Editing a minibinder against an LmrA/YxaF-like regulator

We start with a helical minibinder of 80 residues: SLEDIIKLLWEVLKDIKKEGKTPEEIKEILKRVLNGRIEDEDELDAAIKSVLEDEDENDEDGSSMPESVFRILKKRLKGQ

It sits against a transcriptional regulator LmrA/YxaF-like C-terminal domain-containing protein from Mycobacteriaceae, possibly just one domain of it: MLLGRGRPVRRLQRYFAVIADEHERHTFMRGCLIGNLALEVSATSASVHEKLRGIVCAWEHELAAVFTEGTPQRRREVAGLIIEAWEGAVLRARIDRTRAPYDRFSRITLPQLVGLVGTS

Here is the predicted structure of the unmutated complex.
Amino acid sequence: MLLGRGRPVRRLQRYFAVIADEHERHTFMRGCLIGNLALEVSATSASVHEKLRGIVCAWEHELAAVFTEGTPQRRREVAGLIIEAWEGAVLRARIDRTRAPYDRFSRITLPQLVGLVGTS
Amino acid sequence: SLEDIIKLLWEVLKDIKKEGKTPEEIKEILKRVLNGRIEDEDELDAAIKSVLEDEDENDEDGSSMPESVFRILKKRLKGQ
């Protein structure tokens, strides 16, 4: 099971915490492979751009499946925002060489974004 | 493993060779994308060779990424 059991915010927090723990084991220097592909190749390769878009779209759908409230469109929008914020946290953690951006994402950003699913 | 990660990346990158990249440019792209995941350049070279030998049997296609490959990619991200 990808995200486990419980309320959406707790399931997402656990999911991302596993990734953050792995990044911490490697001193935050490695970055996310998806983000690295986007920055290094996507702008200069139409094939990579298309495939990467598909990968991110699939990731978005997987995250959206965690939600039980909101319209399908709203769920996808919020899942997209979560991915955008997560990649920002990865970038900042590489810069700062600390876990703080991930902790902030989990404690503040993620609960706020999840709260958007049930509003119009 | 590094070889497994390169296999996943190659599913995304394989058409760049047709876009005019030299073997040296492809290796440099992989080094930047892997970013600190390479401890031994000989291991990188061996992994690239292994992946390319597996690919020389197949037609190039730009078809969609299978969901099973996507799940493996996500799992590798957790390991990173």

Nothing here is measured: all structures and effects on binding are computational predictions.

The binder's first helix lays Leu9, Val12 and Leu13 on target Leu37, while its Asp15 forms a salt bridge with target Lys51. On the second helix, Val33 also covers target Leu37, and Arg32 pairs with target Glu40. In the following loop, Asn35 and Arg37 hydrogen-bond to the target backbone from Met29 to Gly31. Each step edits the best design so far, and residues are the binder's unless I assign them to the target.

Step 1. Following Glu19 to Pro, Val33 to Pro and Phe70 to Leu, this binder is predicted to bind less tightly than the start. Glu19 hydrogen-bonds to target Ser45 and Ser47, Val33 bonds through its backbone to target Asn36, and Phe70 rests on target Ile55 and Ala58. The variant cannot be placed reliably. Two prolines within helices are plausible culprits, though neither is tested alone.

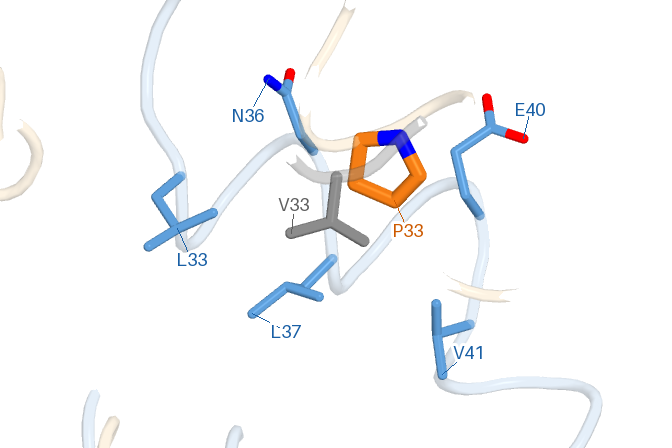
Val33 to Pro, with the old side chain gray, the new one orange, and target residues including Asn36, Leu37 and Glu40 blue. Here and below, any dashes link polar atoms that lie close in one sampled model; the text counts only contacts that most of the models share.

Step 2. With Glu19 to Lys, Arg37 to Ser, Phe70 to Tyr and Gln80 to Asn, affinity in silico declines, so we keep the start. No dependable pose emerges. Serine is probably too short to replace Arg37's bonds to the backbone of target Arg30 and Gly31, but any of the edits could contribute.

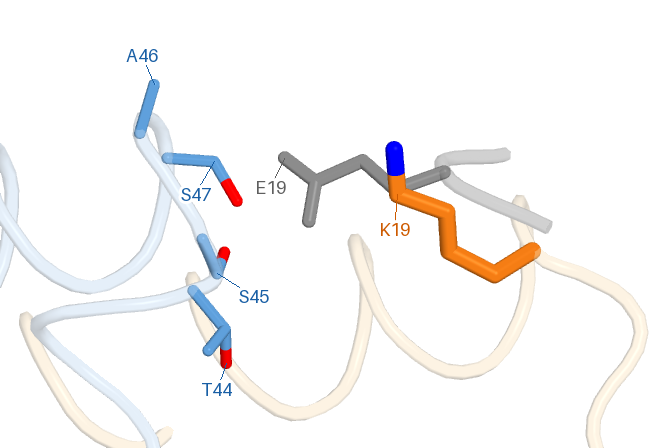
Glu19 to Lys, laid onto the earlier pose, near target Ser45 and Ser47.

Step 3. Making Leu8 to Ala, Val12 to Leu, Ile16 to Arg and Glu60 to Lys favors predicted binding. The pose shifts. Where Val12 touches target Leu37, Leu12 meets target Glu40, Val41 and Val48. Arg16 bonds to the backbone of target Glu40, and Ala8 and Lys60 both engage target Lys51, all from positions that previously contribute little. Glu11 loses a bond and Leu13 its packing, but Asp4 and Ile5 arrive on target Ile55. The helix seems better seated, and we carry all four edits forward.

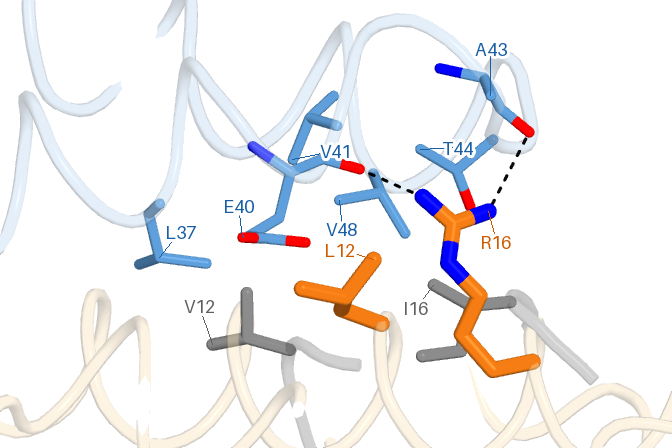
Val12 to Leu and Ile16 to Arg, with the old binder laid onto the new pose, near target Leu37, Glu40, Val41 and Val48.

Step 4. The variant with Ile5 to Tyr, Asp15 to His, Arg16 to Leu and Arg37 to Val shows a loss in computed affinity. Tyr5 adds a hydrogen bond to target Leu33, and His15 adds bonds to target Ser42 and Thr44. However, both arginines' bonds to the target backbone disappear, and Leu9 leaves target Leu37. Those losses apparently outweigh the gains.

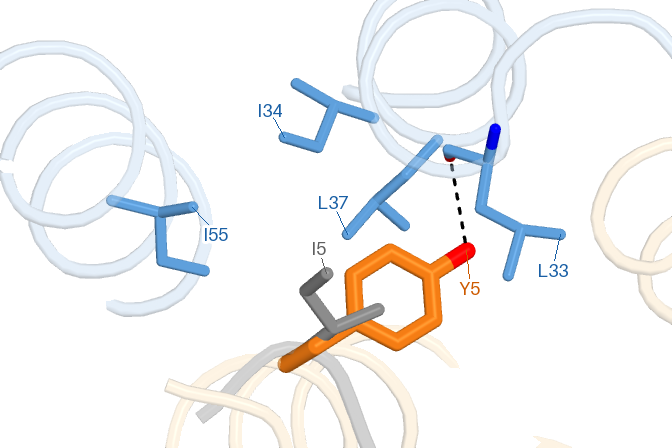
Ile5 to Tyr among target Leu33, Ile34, Leu37 and Ile55.

Step 5. If we make Asp4 to Glu, Ala8 to Thr, Leu9 to Tyr and Arg32 to Asp, binding is expected to be far poorer. The pose is uncertain, so we reason from the old contacts. Asp32 would face target Glu40 with a like charge in place of a salt bridge, and Tyr9 may be too bulky against target Leu37.

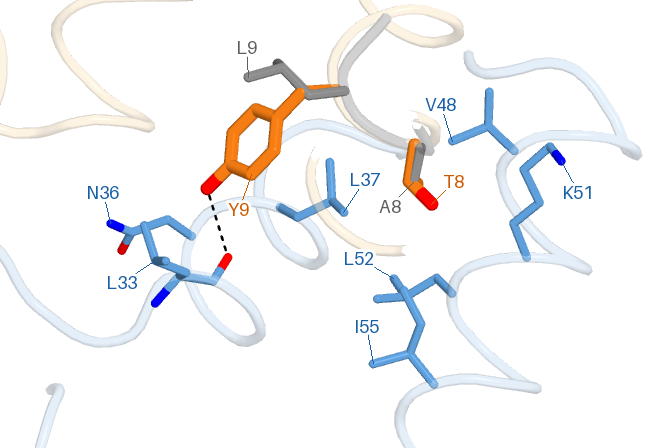
Ala8 to Thr and Leu9 to Tyr near target Leu37, Val48 and Lys51.

Step 6. Following Arg16 to Ile, Glu19 to Val, Arg37 to Gln and Lys60 to Tyr, the binder is predicted to hold less tightly. It finds no convincing placement. As in step 4, we remove both arginines that bond to the target backbone, which may account for the decline.

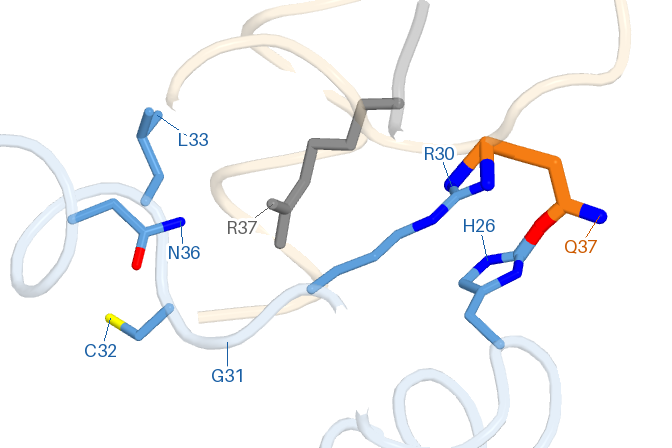
Arg37 to Gln beside target Arg30, Gly31 and Leu33.

Step 7. With Ser1 to Met, affinity in silico improves over the best design so far. Serine has no lasting contact, whereas methionine lies against target Ile55. Its long, flexible side chain probably covers hydrophobic surface that serine cannot reach. This edit stands alone, so it earns the credit, and we keep it.

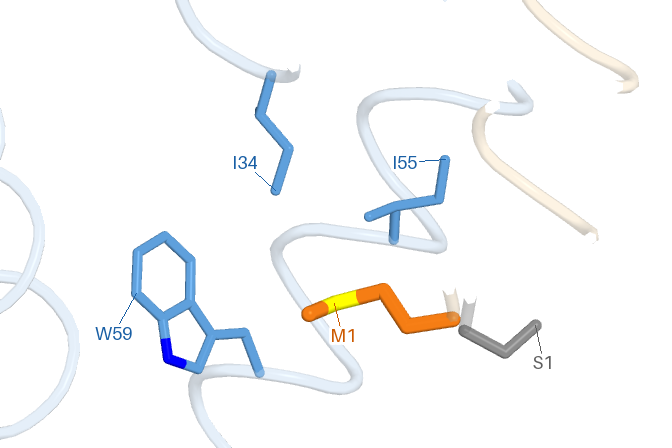
Ser1 to Met near target Ile34, Ile55 and Trp59.

Step 8. Making Leu9 to Ile, Leu12 to Met, Glu19 to Tyr and Arg37 to Gln disfavors modelled binding. Ile9 and Met12 preserve the packing on target Leu37. But Tyr19 gives up hydrogen bonds to target Ser42 and Thr44, and Gln37 touches target Arg30 without arginine's bonds to the backbone. The polar losses look the likelier cause, despite a new bond from Asp15 to target Ser45.

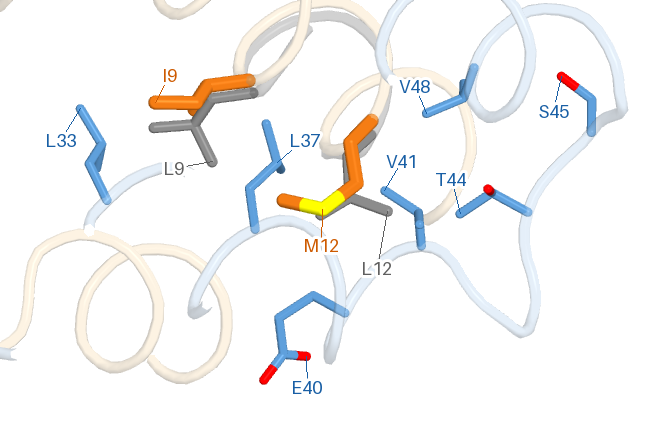
Leu12 to Met and Leu9 to Ile near target Leu37, Glu40 and Val41.

Step 9. The variant with Leu9 to Trp, Asp15 to Leu, Arg16 to Phe and Asn35 to Gln shows a large loss in predicted affinity. We have no trustworthy pose. Phenylalanine cannot reproduce Arg16's hydrogen bonds, tryptophan may crowd target Leu37, and glutamine may overshoot the backbone of target Met29 and Arg30, where Asn35 bonds.

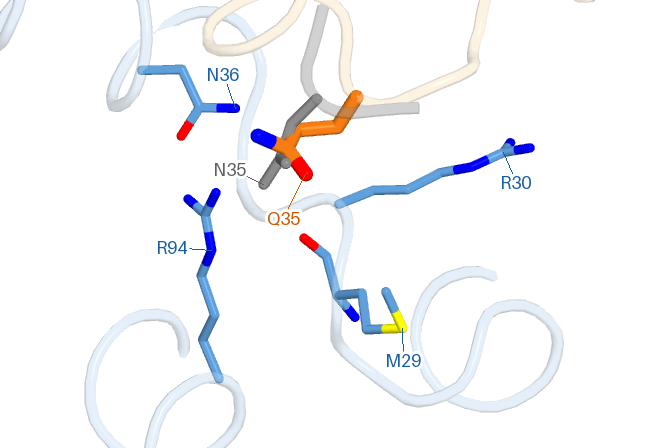
Asn35 to Gln near target Met29, Arg30, Asn36 and Arg94.

Step 10. If we make Met1 to Arg, Glu19 to Ile, Lys60 to His and Leu77 to Gly, binding is expected to be much poorer. Again the placement is unresolved. Arginine would bring a charge to hydrophobic target Ile55, and glycine has no side chain to replace Leu77 on target Leu33. Either could hurt, as could losing Glu19's hydrogen bonds.

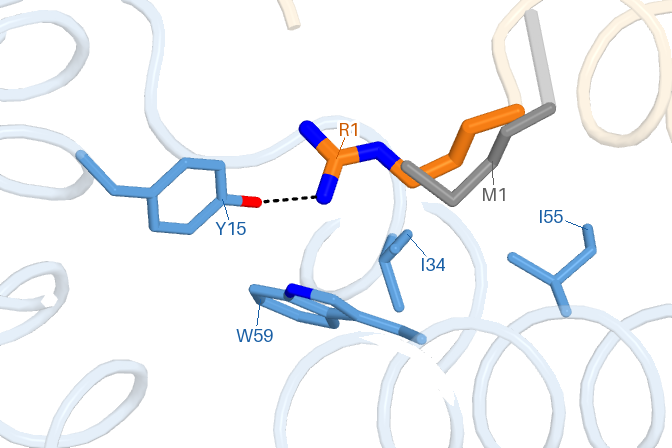
Met1 to Arg near target Ile34, Ile55 and Trp59.

Step 11. Following Leu12 to Ser, the binder is predicted to bind about as tightly as the best design so far. Leucine lies on target Leu37 and Glu40, while serine touches target Val48 instead. A large hydrophobic side chain therefore seems dispensable here. With nothing gained, Leu12 stays.

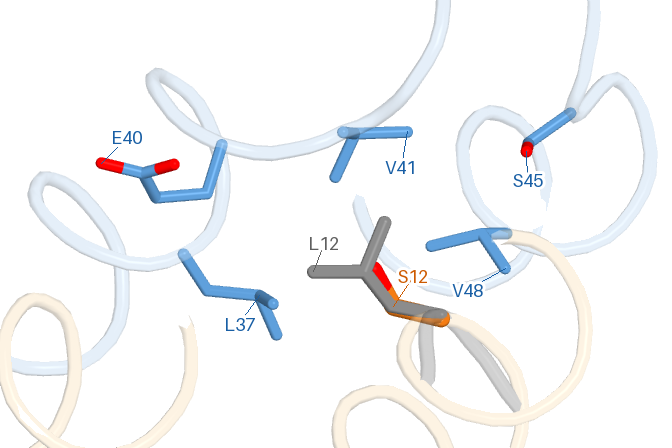
Leu12 to Ser among target Leu37, Glu40 and Val48.

Step 12. With Glu11 to Leu, affinity in silico improves greatly. Glutamate hydrogen-bonds to target Ser47 and lies against target Val48 and Lys51, whereas leucine keeps only the lysine contact. Meanwhile Asp4 gains a salt bridge to that lysine and Lys7 settles against it, although Lys60 loses its bond there. Perhaps leucine suits the lysine's hydrocarbon stem and frees its charge for Asp4, but the contacts do not fully explain so large a gain. We carry Leu11 forward.

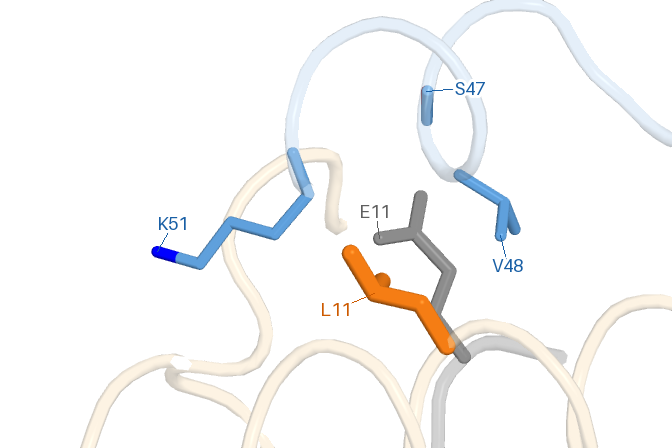
Glu11 to Leu beside target Ser47, Val48 and Lys51.

Step 13. Asp4 to Glu has an essentially neutral influence on predicted binding. Either acid pairs with target Lys51 and touches target Ile55, and the loss of Lys7's contact with that lysine seems to matter little. We keep Asp4.

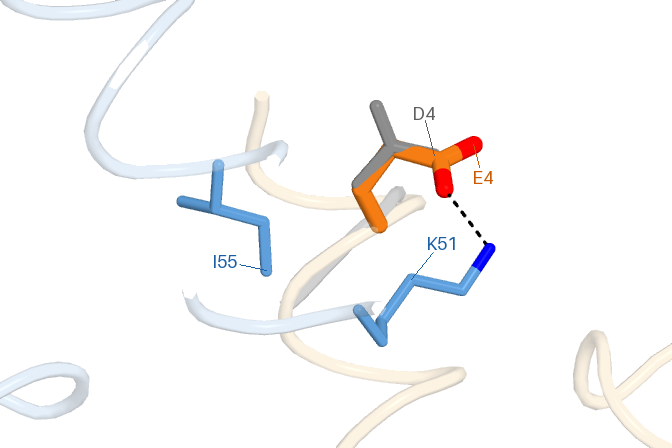
Asp4 to Glu beside target Lys51 and Ile55.

Step 14. The variant with Leu12 to Val, Lys60 to Glu and Gln80 to Asn shows a loss in computed affinity. The contacts offer little explanation: Val12 still touches target Glu40, Glu60 still meets target Ser47, and Asn80 still bonds to target Arg30. Ile5 does slip off target Leu33, but we cannot single out a cause.

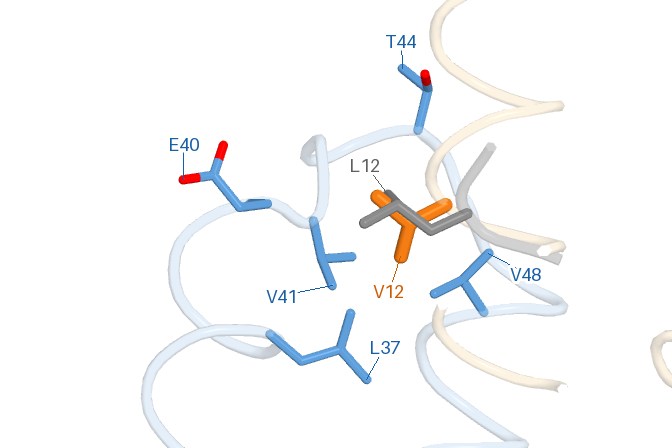
Leu12 to Val among target Leu37, Glu40 and Val48.

Step 15. If we make Ile5 to Trp, binding is expected to be poorer. Isoleucine fits among target Leu33, Ile34 and Ile55. Tryptophan bonds to the backbone of target Leu33 but trades target Ile55 for Leu37, from which the binder's Leu9 withdraws. Tyrosine shows the same pattern in step 4, suggesting that an aromatic ring here displaces a useful neighbor.

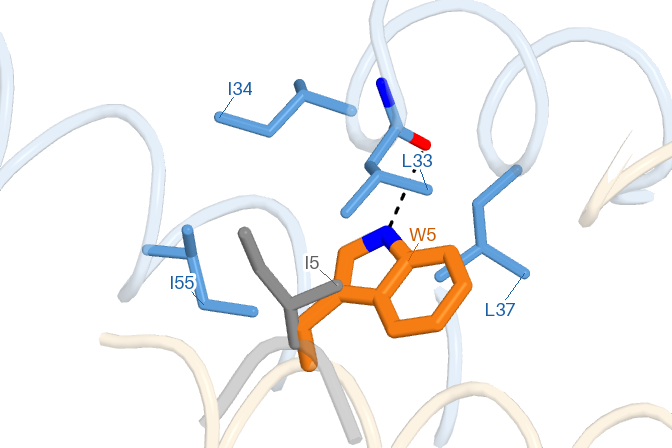
Ile5 to Trp among target Leu33, Ile34, Leu37 and Ile55.

Step 16. Following Leu12 to Asn, Ala47 to Ile and Gln80 to Leu, the binder is predicted to bind more tightly. In place of Gln80's bond to target Arg30, Leu80 nestles against target Ile34 and Trp59, and its backbone bonds to target His23 and Leu33. Asn12 exchanges leucine's packing on target Glu40 for a bond to its backbone, and touches target Leu37, Val41 and Val48. Position 47 stays off the interface. The new hydrophobic anchor is an appealing explanation, but the gain belongs to the group, and we keep all three.

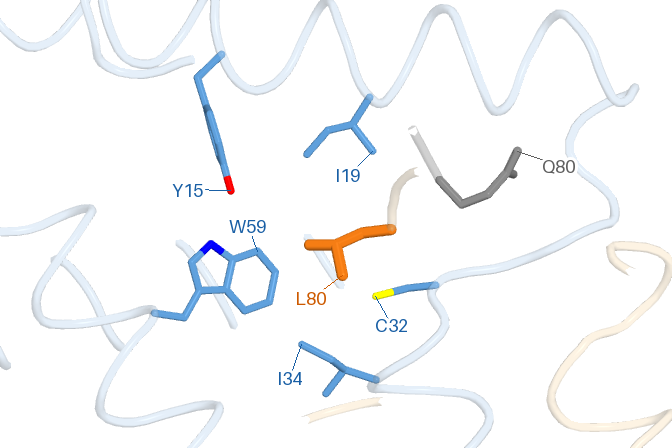
Gln80 to Leu, with the old binder laid onto the new pose, near target Ile19, Ile34 and Trp59.

Step 17. With Arg16 to Thr, affinity in silico is on par with the best design so far. Threonine makes no stable contact, and the bonds from both Arg16 and Asn12 to the backbone of target Glu40 vanish, while Lys60 picks up target Ser47. Those bonds seem dispensable here, which cautions us against blaming earlier declines on position 16. Arg16 remains.

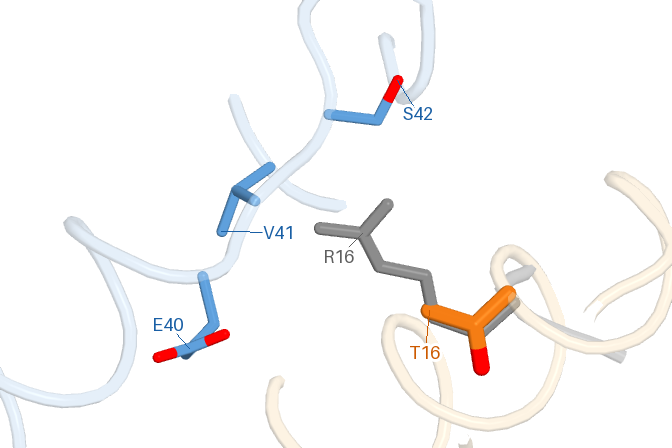
Arg16 to Thr near target Glu40, Val41 and Ser42.

Step 18. Asp4 to Glu, tried now on the updated design, has little influence on modelled binding. The salt bridge to target Lys51 and the contact with target Ile55 again survive, so either length of acid appears to serve. Asp4 stays.

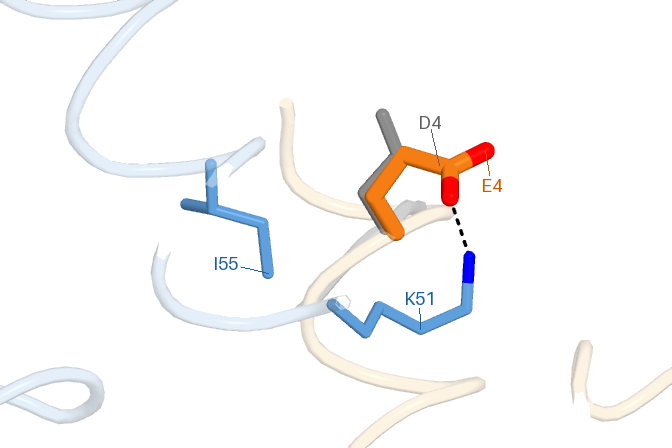
Asp4 to Glu next to target Lys51 and Ile55.

Step 19. The variant with Ala8 to Gly, Leu11 to Phe, Lys60 to Glu and Leu80 to Phe shows a large loss in predicted affinity. Phe80 keeps target Trp59 but loses target Ile34 and the backbone bond to target Leu33. Phe11 gains packing, yet Gly8 only grazes target Lys51, Asp4 loses its salt bridge, and both Met1 and Asp4 leave target Ile55. Both ends of the binder seem to loosen, perhaps partly because glycine destabilizes helices.

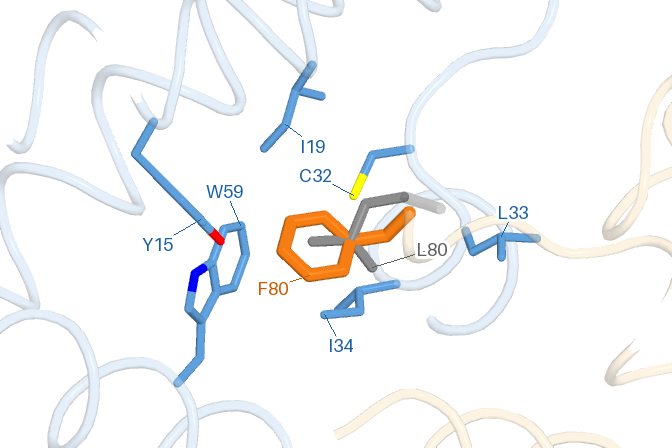
Leu80 to Phe among target Ile19, Cys32, Ile34 and Trp59.

The best design overall comes from step 16 and is predicted to bind far better than the start, with a confidently modelled interface. It carries Met1, Ala8, Leu11, Asn12, Arg16, Ile47, Lys60 and Leu80.

Its sequence is: MLEDIIKALWLNLKDRKKEGKTPEEIKEILKRVLNGRIEDEDELDAIIKSVLEDEDENDKDGSSMPESVFRILKKRLKGL

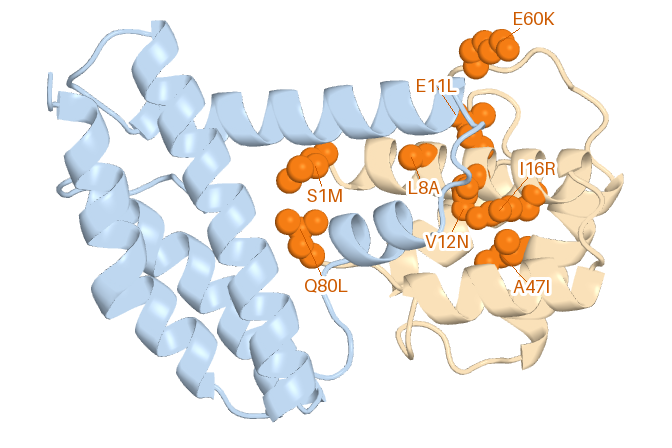
The whole final complex, with the target pale blue, the binder pale orange, and side chains that differ from the start as orange spheres.

So what does this target want? The predictions favor aliphatic side chains over its hydrophobic patch of Leu33, Ile34, Leu37, Ile55 and Trp59, supplied by the binder's Met1, Ile5, Leu9, Val33, Leu77 and Leu80. Around target Lys51, they favor leucine over glutamate at position 11, alongside Ala8 and either acid at position 4. Met1 and Leu11 have the clearest support, since each helps on its own. The favored designs also keep Arg32 opposite target Glu40, and Asn35 and Arg37 along the backbone of the target's loop, although these are only ever edited in groups. Positions 12 and 16 are more forgiving and accept small polar residues.

The predictions argue directly against tryptophan at position 5. More tentatively, because the edits come in combination, they disfavor aromatic rings at positions 9 and 80, proline or glycine within the contacting helices, an acid at 32 or 60, and shorter replacements for Arg37.